Scientist: The target is the Halobacterial output domain-containing protein from Halogeometricum.

Target sequence: MINPHDDTPWREVGQHQFDTTDELDVTLTTTLRPDETSAPRLRGIDPEEAERLLRSAREAGVDLEVRFCVDGRPVKIDTKGVVSVKDDC

Starting minibinder: QAKKKKIILIMIELPLEDGDDPLEITIREASEEALEPLAEAMIKFIERQLKENGYSEEEIEEIIEEFIEQMAEVLKAAEQ

Predicted starting complex, target first:
Amino acid sequence: MINPHDDTPWREVGQHQFDTTDELDVTLTTTLRPDETSAPRLRGIDPEEAERLLRSAREAGVDLEVRFCVDGRPVKIDTKGVVSVKDDC
Amino acid sequence: QAKKKKIILIMIELPLEDGDDPLEITIREASEEALEPLAEAMIKFIERQLKENGYSEEEIEEIIEEFIEQMAEVLKAAEQ
Repeated sequence: MINPHDDTPWREVGQHQFDTTDELDVTLTTTLRPDETSAPRLRGIDPEEAERLLRSAREAGVDLEVRFCVDGRPVKIDTKGVVSVKDDC
Repeated sequence: QAKKKKIILIMIELPLEDGDDPLEITIREASEEALEPLAEAMIKFIERQLKENGYSEEEIEEIIEEFIEQMAEVLKAAEQ
């Protein structure tokens, strides 16, 4: 269950471009690990499949977001390509 | 008057054996007509994530069946 009383605001940290050949996993790596360490651990998410879902939602005109955890931090990405995180973890 | 689409929230929590960090999908604004073609993409996404987390094919089928039932309930409620 997601914590319904998490008051930490989302902070926009990046933007994925769906109309290019850039892959979502690259966007997530560069946005979430700017220090050039190893790729972040994406618990329970396959970035290629998440991108397929987001593209399908864009084609259907649906406003959709996927929320997941990266290195213990809540992260989300929406159909506009906006990547956001919560900082207090 | 205004053709406002219903805001439909669908949250999918994928159980992870070693933690409480669910994967969540939220749909904030969708027409009923948009949800049906999207459902196939959502099913494929859910199936893939469950395979990546070690679920058996039988467990995945049960979870997908529950998701389909939830989608049907959401669509039925939206007709009102």

The structures are models and the effects on binding are predicted from them, with nothing measured.

The first round gives the binder leucine in place of Ile25, a strand residue touching target Leu53 and Leu64, and glutamate in place of Gln49, a helix residue hydrogen-bonded to target Asp46's backbone. What happens?

Colleague: The prediction is level, so the start remains the running best. Leu25 trades target Leu64 for Val66, and Glu49 keeps the hydrogen bond, so the mutations probably offer much the same interactions.

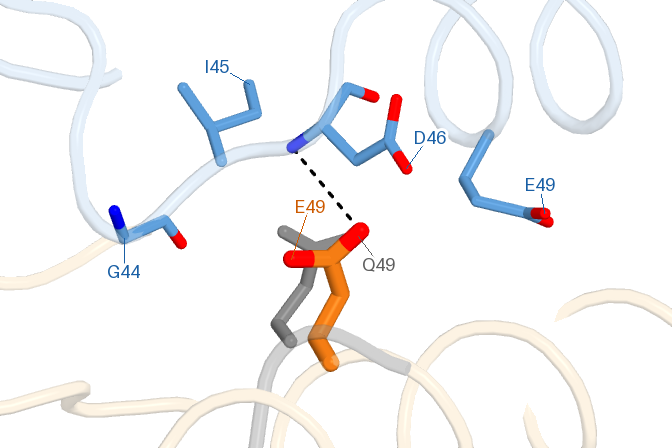
Glutamate in place of Gln49 near target Asp46 and Glu49, with old side chains gray, new ones orange and target residues blue. Each close-up shows one of several predicted models, with close polar atoms joined by dashes; the text follows the consensus of the predictions, so the two can differ.

Scientist: What about glutamine in place of Glu13 and phenylalanine in place of Leu14, in a binder strand with no lasting target contact?

Colleague: The design ranks about the same. Neither replacement engages the target, which likely explains it.

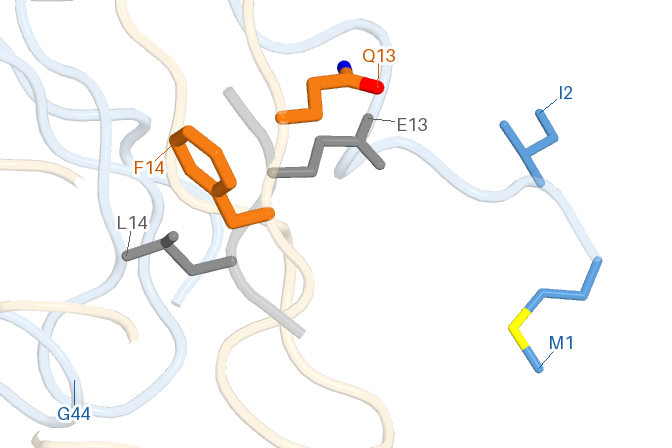
Glutamine in place of Glu13 and phenylalanine in place of Leu14, with target Met1, Ile2 and Gly44.

Scientist: Next come tyrosine in place of Thr26, which pairs backbones with target Glu65, and phenylalanine in place of Ala30, a loop residue against target Val62.

Colleague: The ranking holds steady. Tyr26 keeps the pairing and reaches target Arg67, but binder Glu24 loses its salt bridge there, and Phe30 only grazes target Val62. Gains and losses may cancel.

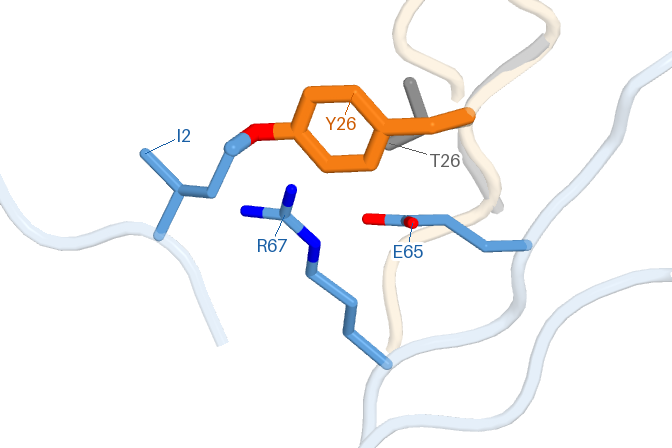
Tyrosine in place of Thr26, with target Glu65 and Arg67.

Scientist: Now take methionine in place of Arg28, lysine in place of Ala41 and methionine in place of Phe45. On the target, Arg28 pairs with Asp63 and salt-bridges Glu65, Ala41 grazes Leu53 and Ser56, and Phe45 lies against Glu49, Ala50 and Leu53.

Colleague: That comes out behind in the prediction. Lys41 meets target Ser56, but the salt bridge goes and Met45 misses target Ala50. A flexible chain may cover that helix less well than a ring, though the mutations can't be separated.

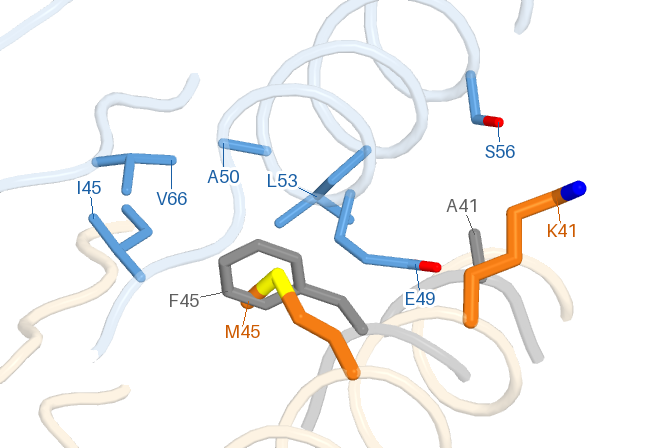
Methionine in place of Phe45 and lysine in place of Ala41, with target Ala50, Leu53 and Ser56.

Scientist: How about methionine in place of Ile25, tyrosine in place of Phe45 and leucine in place of Arg48? The first two touch target Leu53, and Arg48 salt-bridges target Asp46.

Colleague: It ties with the running best. Met25 shifts to target Val66, and Leu48 rests on target Glu49 without the salt bridge. Tyr45 keeps phenylalanine's contacts, suggesting either ring fits.

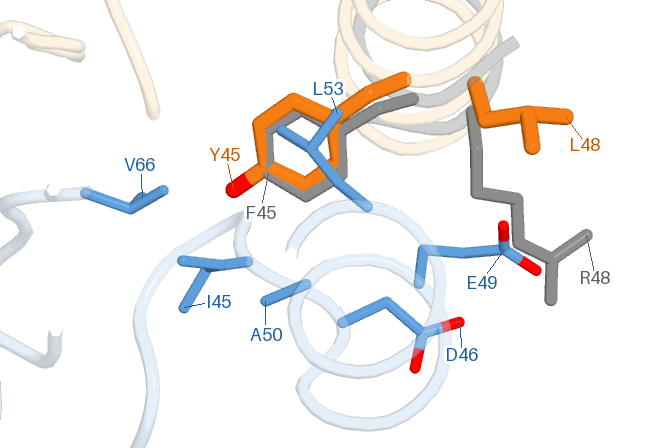
Tyrosine in place of Phe45 and leucine in place of Arg48, with target Asp46, Glu49, Ala50 and Leu53.

Scientist: Suppose we combine lysine in place of Leu14, which is off the interface, with methionine in place of Arg28 and leucine in place of Arg48, the partners of target Glu65 and Asp46.

Colleague: The prediction hardly moves. Met28 leans on target Asp63 and Leu48 on target Glu49. Both salt bridges seem dispensable, perhaps because water competes for exposed charges. That points to binder position 41 or 45 for the earlier drop.

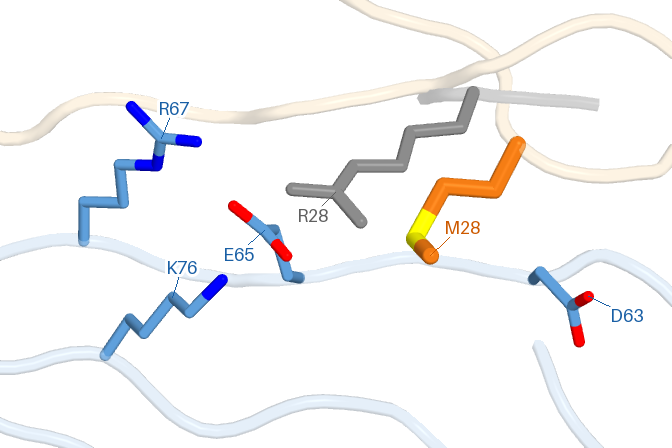
Methionine in place of Arg28, with target Asp63 and Glu65.

Scientist: This round has threonine in place of Glu24 and valine in place of Thr26, which pair with target Arg67 and Glu65. It adds methionine in place of Gln49 and tyrosine in place of Glu52, both beside target Asp46.

Colleague: It ranks better and becomes the running best, with all four carried forward. The strand pairing survives without Glu24's salt bridge, and Val26 also reaches target Arg67. Met49 covers target Ile45, Asp46 and Glu49, while Tyr52 lies on target Gly44 and Asp46. Added packing, relief of acid-to-acid repulsion and strand-favoring branched residues could all contribute.

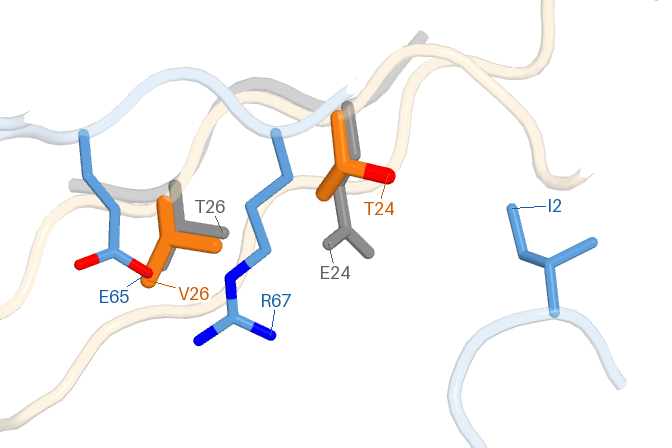
Valine in place of Thr26 and threonine in place of Glu24, with target Glu65 and Arg67.

Scientist: From there, consider alanine in place of Leu16, tryptophan in place of Ala34 and methionine in place of Ala41. The old residues touch target Gly44, Ala60 and, lightly, Leu53 and Ser56.

Colleague: This one ranks worse. Ala16 loses the target, Trp34 finds nothing beyond Ala60, and Met41 meets Ser56. Binder Ile25 also leaves target Leu53, so the extra bulk may disturb neighboring packing.

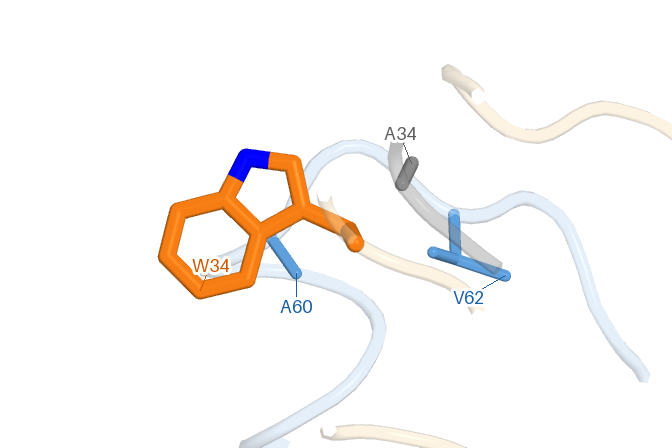
Tryptophan in place of Ala34, with target Ala60 and Val62.

Scientist: And tryptophan in place of Glu13, off the interface, with serine in place of Phe45, which covers target Glu49, Ala50 and Leu53?

Colleague: The pair comes out behind in the prediction. Trp13 makes no stable contact, Ser45 scarcely reaches the target helix, and binder Met49 and Tyr52 lose some hold on the adjoining target loop. Removing the ring probably leaves a gap.

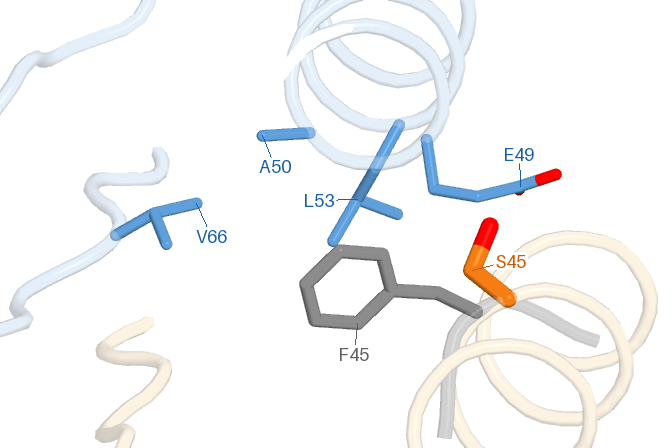
Serine in place of Phe45, with target Glu49, Ala50 and Leu53.

Scientist: What of phenylalanine in place of Leu9 and aspartate in place of Glu13? Neither binder residue steadily touches the target.

Colleague: The ranking is essentially unchanged, presumably because the replacements also stay out of the interface.

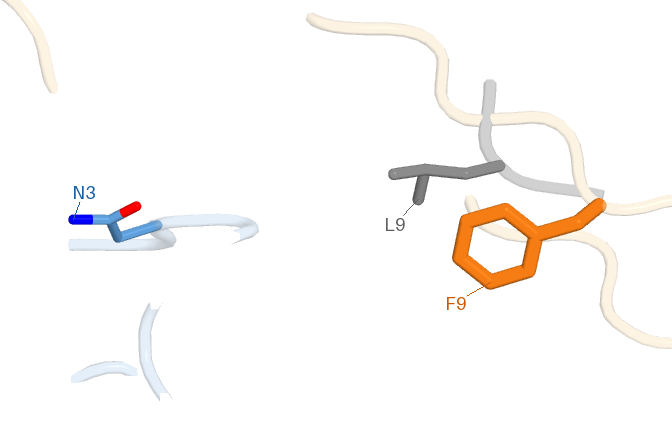
Phenylalanine in place of Leu9, with target Asn3.

Scientist: Then we have tyrosine in place of Leu16, glutamate in place of Asp21 and lysine in place of Glu29. On the target, the originals touch Gly44, graze Pro74 and pair with Asp63, respectively.

Colleague: It draws level with the running best. Tyr16 only brushes target Arg43, Glu21 reaches target Pro74, and Lys29 keeps the pairing while leaning on target Asp63. These edge contacts may matter little.

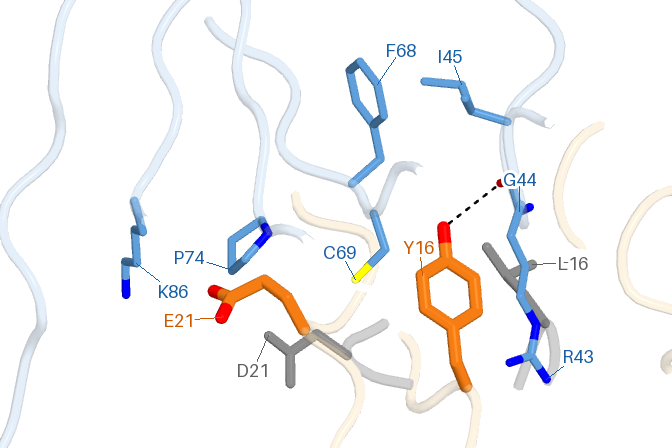
Glutamate in place of Asp21 and tyrosine in place of Leu16, with target Arg43, Gly44 and Pro74.

Scientist: Take asparagine in place of Leu9, glutamate in place of Asp21, tyrosine in place of Ile27 and lysine in place of Arg48. Leu9 has no stable contact, while the others meet target Pro74 (faintly), Leu64 and Glu49.

Colleague: The prediction puts it behind. Lys48 keeps arginine's salt bridge to target Glu49, and Asn9 and Glu21 make no lasting contact. Tyr27 only skims target Leu64, and binder Ile25 loses target Leu53. The ring may be too large, though Asn9 could also unsettle the binder's fold.

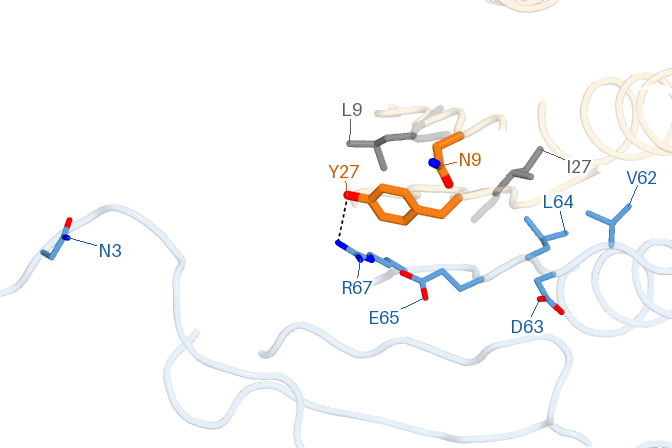
Tyrosine in place of Ile27 and asparagine in place of Leu9, with target Asn3, Asp63 and Leu64.

Scientist: Next are asparagine in place of Ile25, leucine in place of Ile27, tyrosine in place of Leu38 and glutamate in place of Ala41. Together the originals face target Leu53, Ser56, Ala57, Val62 and Leu64.

Colleague: That ranks far worse. The model gives no reliable placement for the binder, so contacts can't explain it. Putting polar and charged groups against a largely hydrophobic patch is a plausible cause.

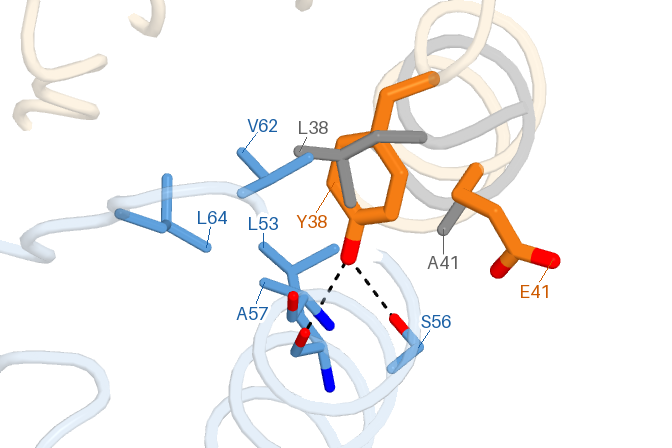
Tyrosine in place of Leu38 and glutamate in place of Ala41, with target Leu53, Ser56 and Val62.

Scientist: What about proline in place of Ile27, serine in place of Ala34, alanine in place of Leu38 and arginine in place of Gln70? The first three touch target Leu64, Ala60 and the Ser56–Val62 region, while Gln70 is off the interface.

Colleague: It comes out behind in the prediction. Ser34 keeps target Ala60 and Arg70 stays away, but Pro27 hardly touches target Leu64 and Ala38 retains only target Val62. Thinner packing may be responsible, and proline, lacking a backbone NH, suits strands poorly.

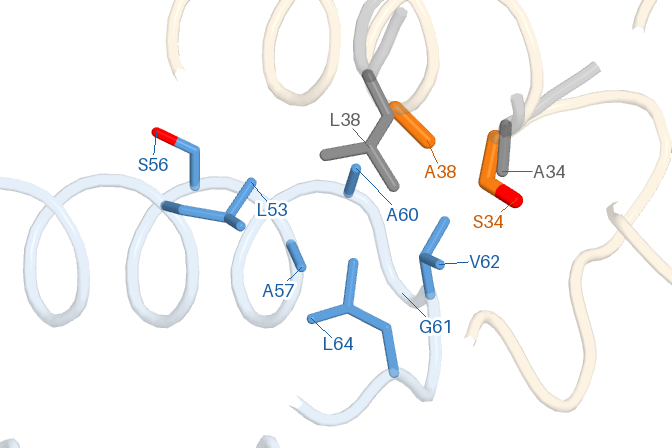
Alanine in place of Leu38 and serine in place of Ala34, with target Ser56, Ala60 and Val62.

Scientist: Now consider isoleucine in place of Leu23 and valine in place of Ile27, which touch target Ile45 and Leu64, plus serine in place of the binder's Glu65, off the interface.

Colleague: This comes out ahead in the prediction, and all three join the running best. Ile23 adds target Gly44, Val27 keeps target Leu64, and Ser65 stays clear, although binder Leu38 loses target Ser56 and Ala57. Compact, branched side chains may seat the strand better.

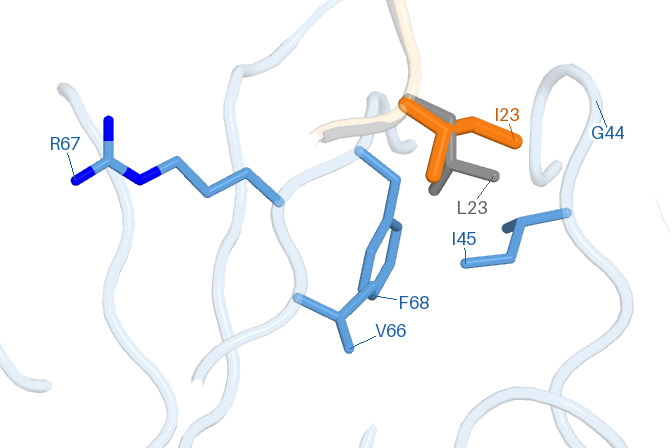
Isoleucine in place of Leu23, with target Gly44 and Ile45.

Scientist: How do serine in place of Gln1, methionine in place of Ile7 and lysine in place of Arg28 fare? Only Arg28 engages the target, at Asp63 and Glu65, with target Arg67 and Lys76 nearby.

Colleague: They rank better and carry forward in the running best. Ser1 and Met7 make no stable contact. Lys28 keeps the salt bridge, packs against target Glu65 and no longer crowds target Arg67. Less repulsion may help, though lysine's effect isn't isolated.

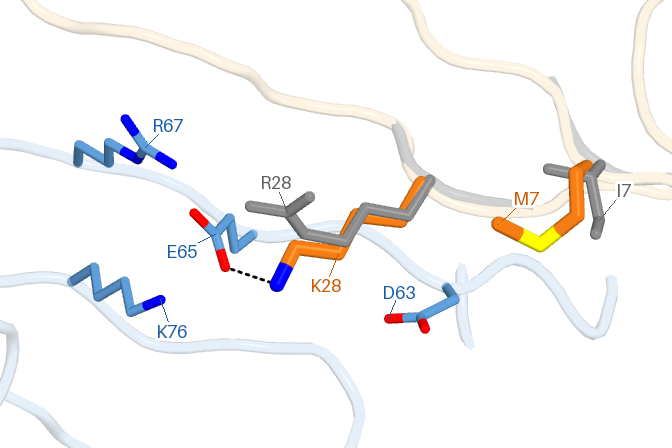
Lysine in place of Arg28 and methionine in place of Ile7, with target Glu65, Arg67 and Lys76.

Scientist: And arginine in place of Leu38, now on target Val62, with histidine in place of Tyr52, which covers target Gly44, Ile45 and Asp46?

Colleague: The prediction puts that far behind. Arg38 hydrogen-bonds to target Ser56 and touches Ala60 but leaves Val62, while His52 keeps only target Gly44. The hydrogen bond probably can't repay the lost packing and a charge on a hydrophobic surface.

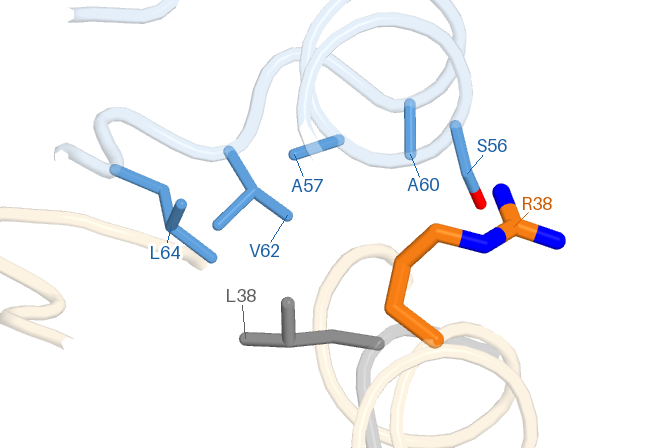
Arginine in place of Leu38, with target Ser56, Ala60 and Val62.

Scientist: Then there's tyrosine in place of Lys28, which salt-bridges target Glu65 near Lys76, and lysine in place of the binder's Glu36, which has no lasting contact.

Colleague: It ranks better, and both enter the running best. Tyr28 keeps the pairing and packing and hydrogen-bonds to target Glu65 and Arg67. Lys36 stays off the interface, while binder Lys6 gains a salt bridge to target Asp63. A neutral hydroxyl may suit these mixed charges, since it can bond to either sign.

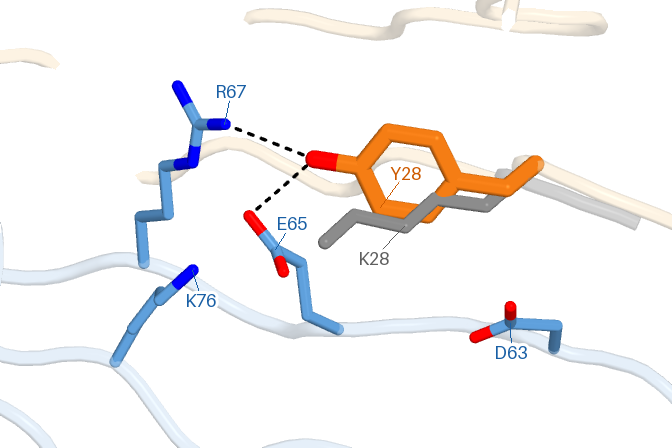
Tyrosine in place of Lys28, with target Glu65, Arg67 and Lys76.

Scientist: Which design is best overall?

Colleague: That last one, which ranks far better than the start and has a confidently predicted interface.

Final sequence: SAKKKKMILIMIELPLEDGDDPITIVVYEASEEALKPLAEAMIKFIERMLKYNGYSEEEIEEIISEFIEQMAEVLKAAEQ

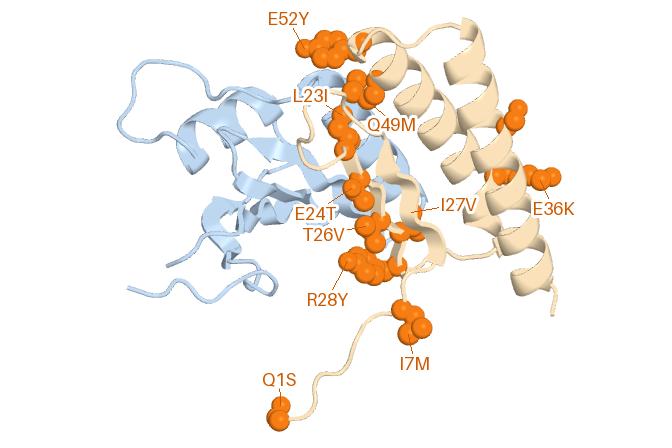
The final complex, with the target pale blue, the binder pale orange and side chains that differ from the start as orange spheres.

Scientist: So what does this target want from a binder?

Colleague: The predictions favor a strand whose backbone pairs with target Asp63, Glu65 and Arg67. Binder positions 23, 25 and 27 suit aliphatic residues against target Ile45, Leu53 and Leu64. On the strand's other face, they favor threonine at 24, valine at 26 and tyrosine at 28.

The binder's helix does best with leucine at 38 against target Val62, an aromatic ring at 45 over target Ala50 and Leu53, and methionine at 49 and tyrosine at 52 along the target's Gly44–Asp46 loop. Packing appears to matter more than individual salt bridges.

The predictions argue against shrinking binder residue 38 or 45, enlarging Ala41, putting tyrosine or proline at 27, and bringing charge into the hydrophobic patch. Those mutations all came with others, so each preference is an inference.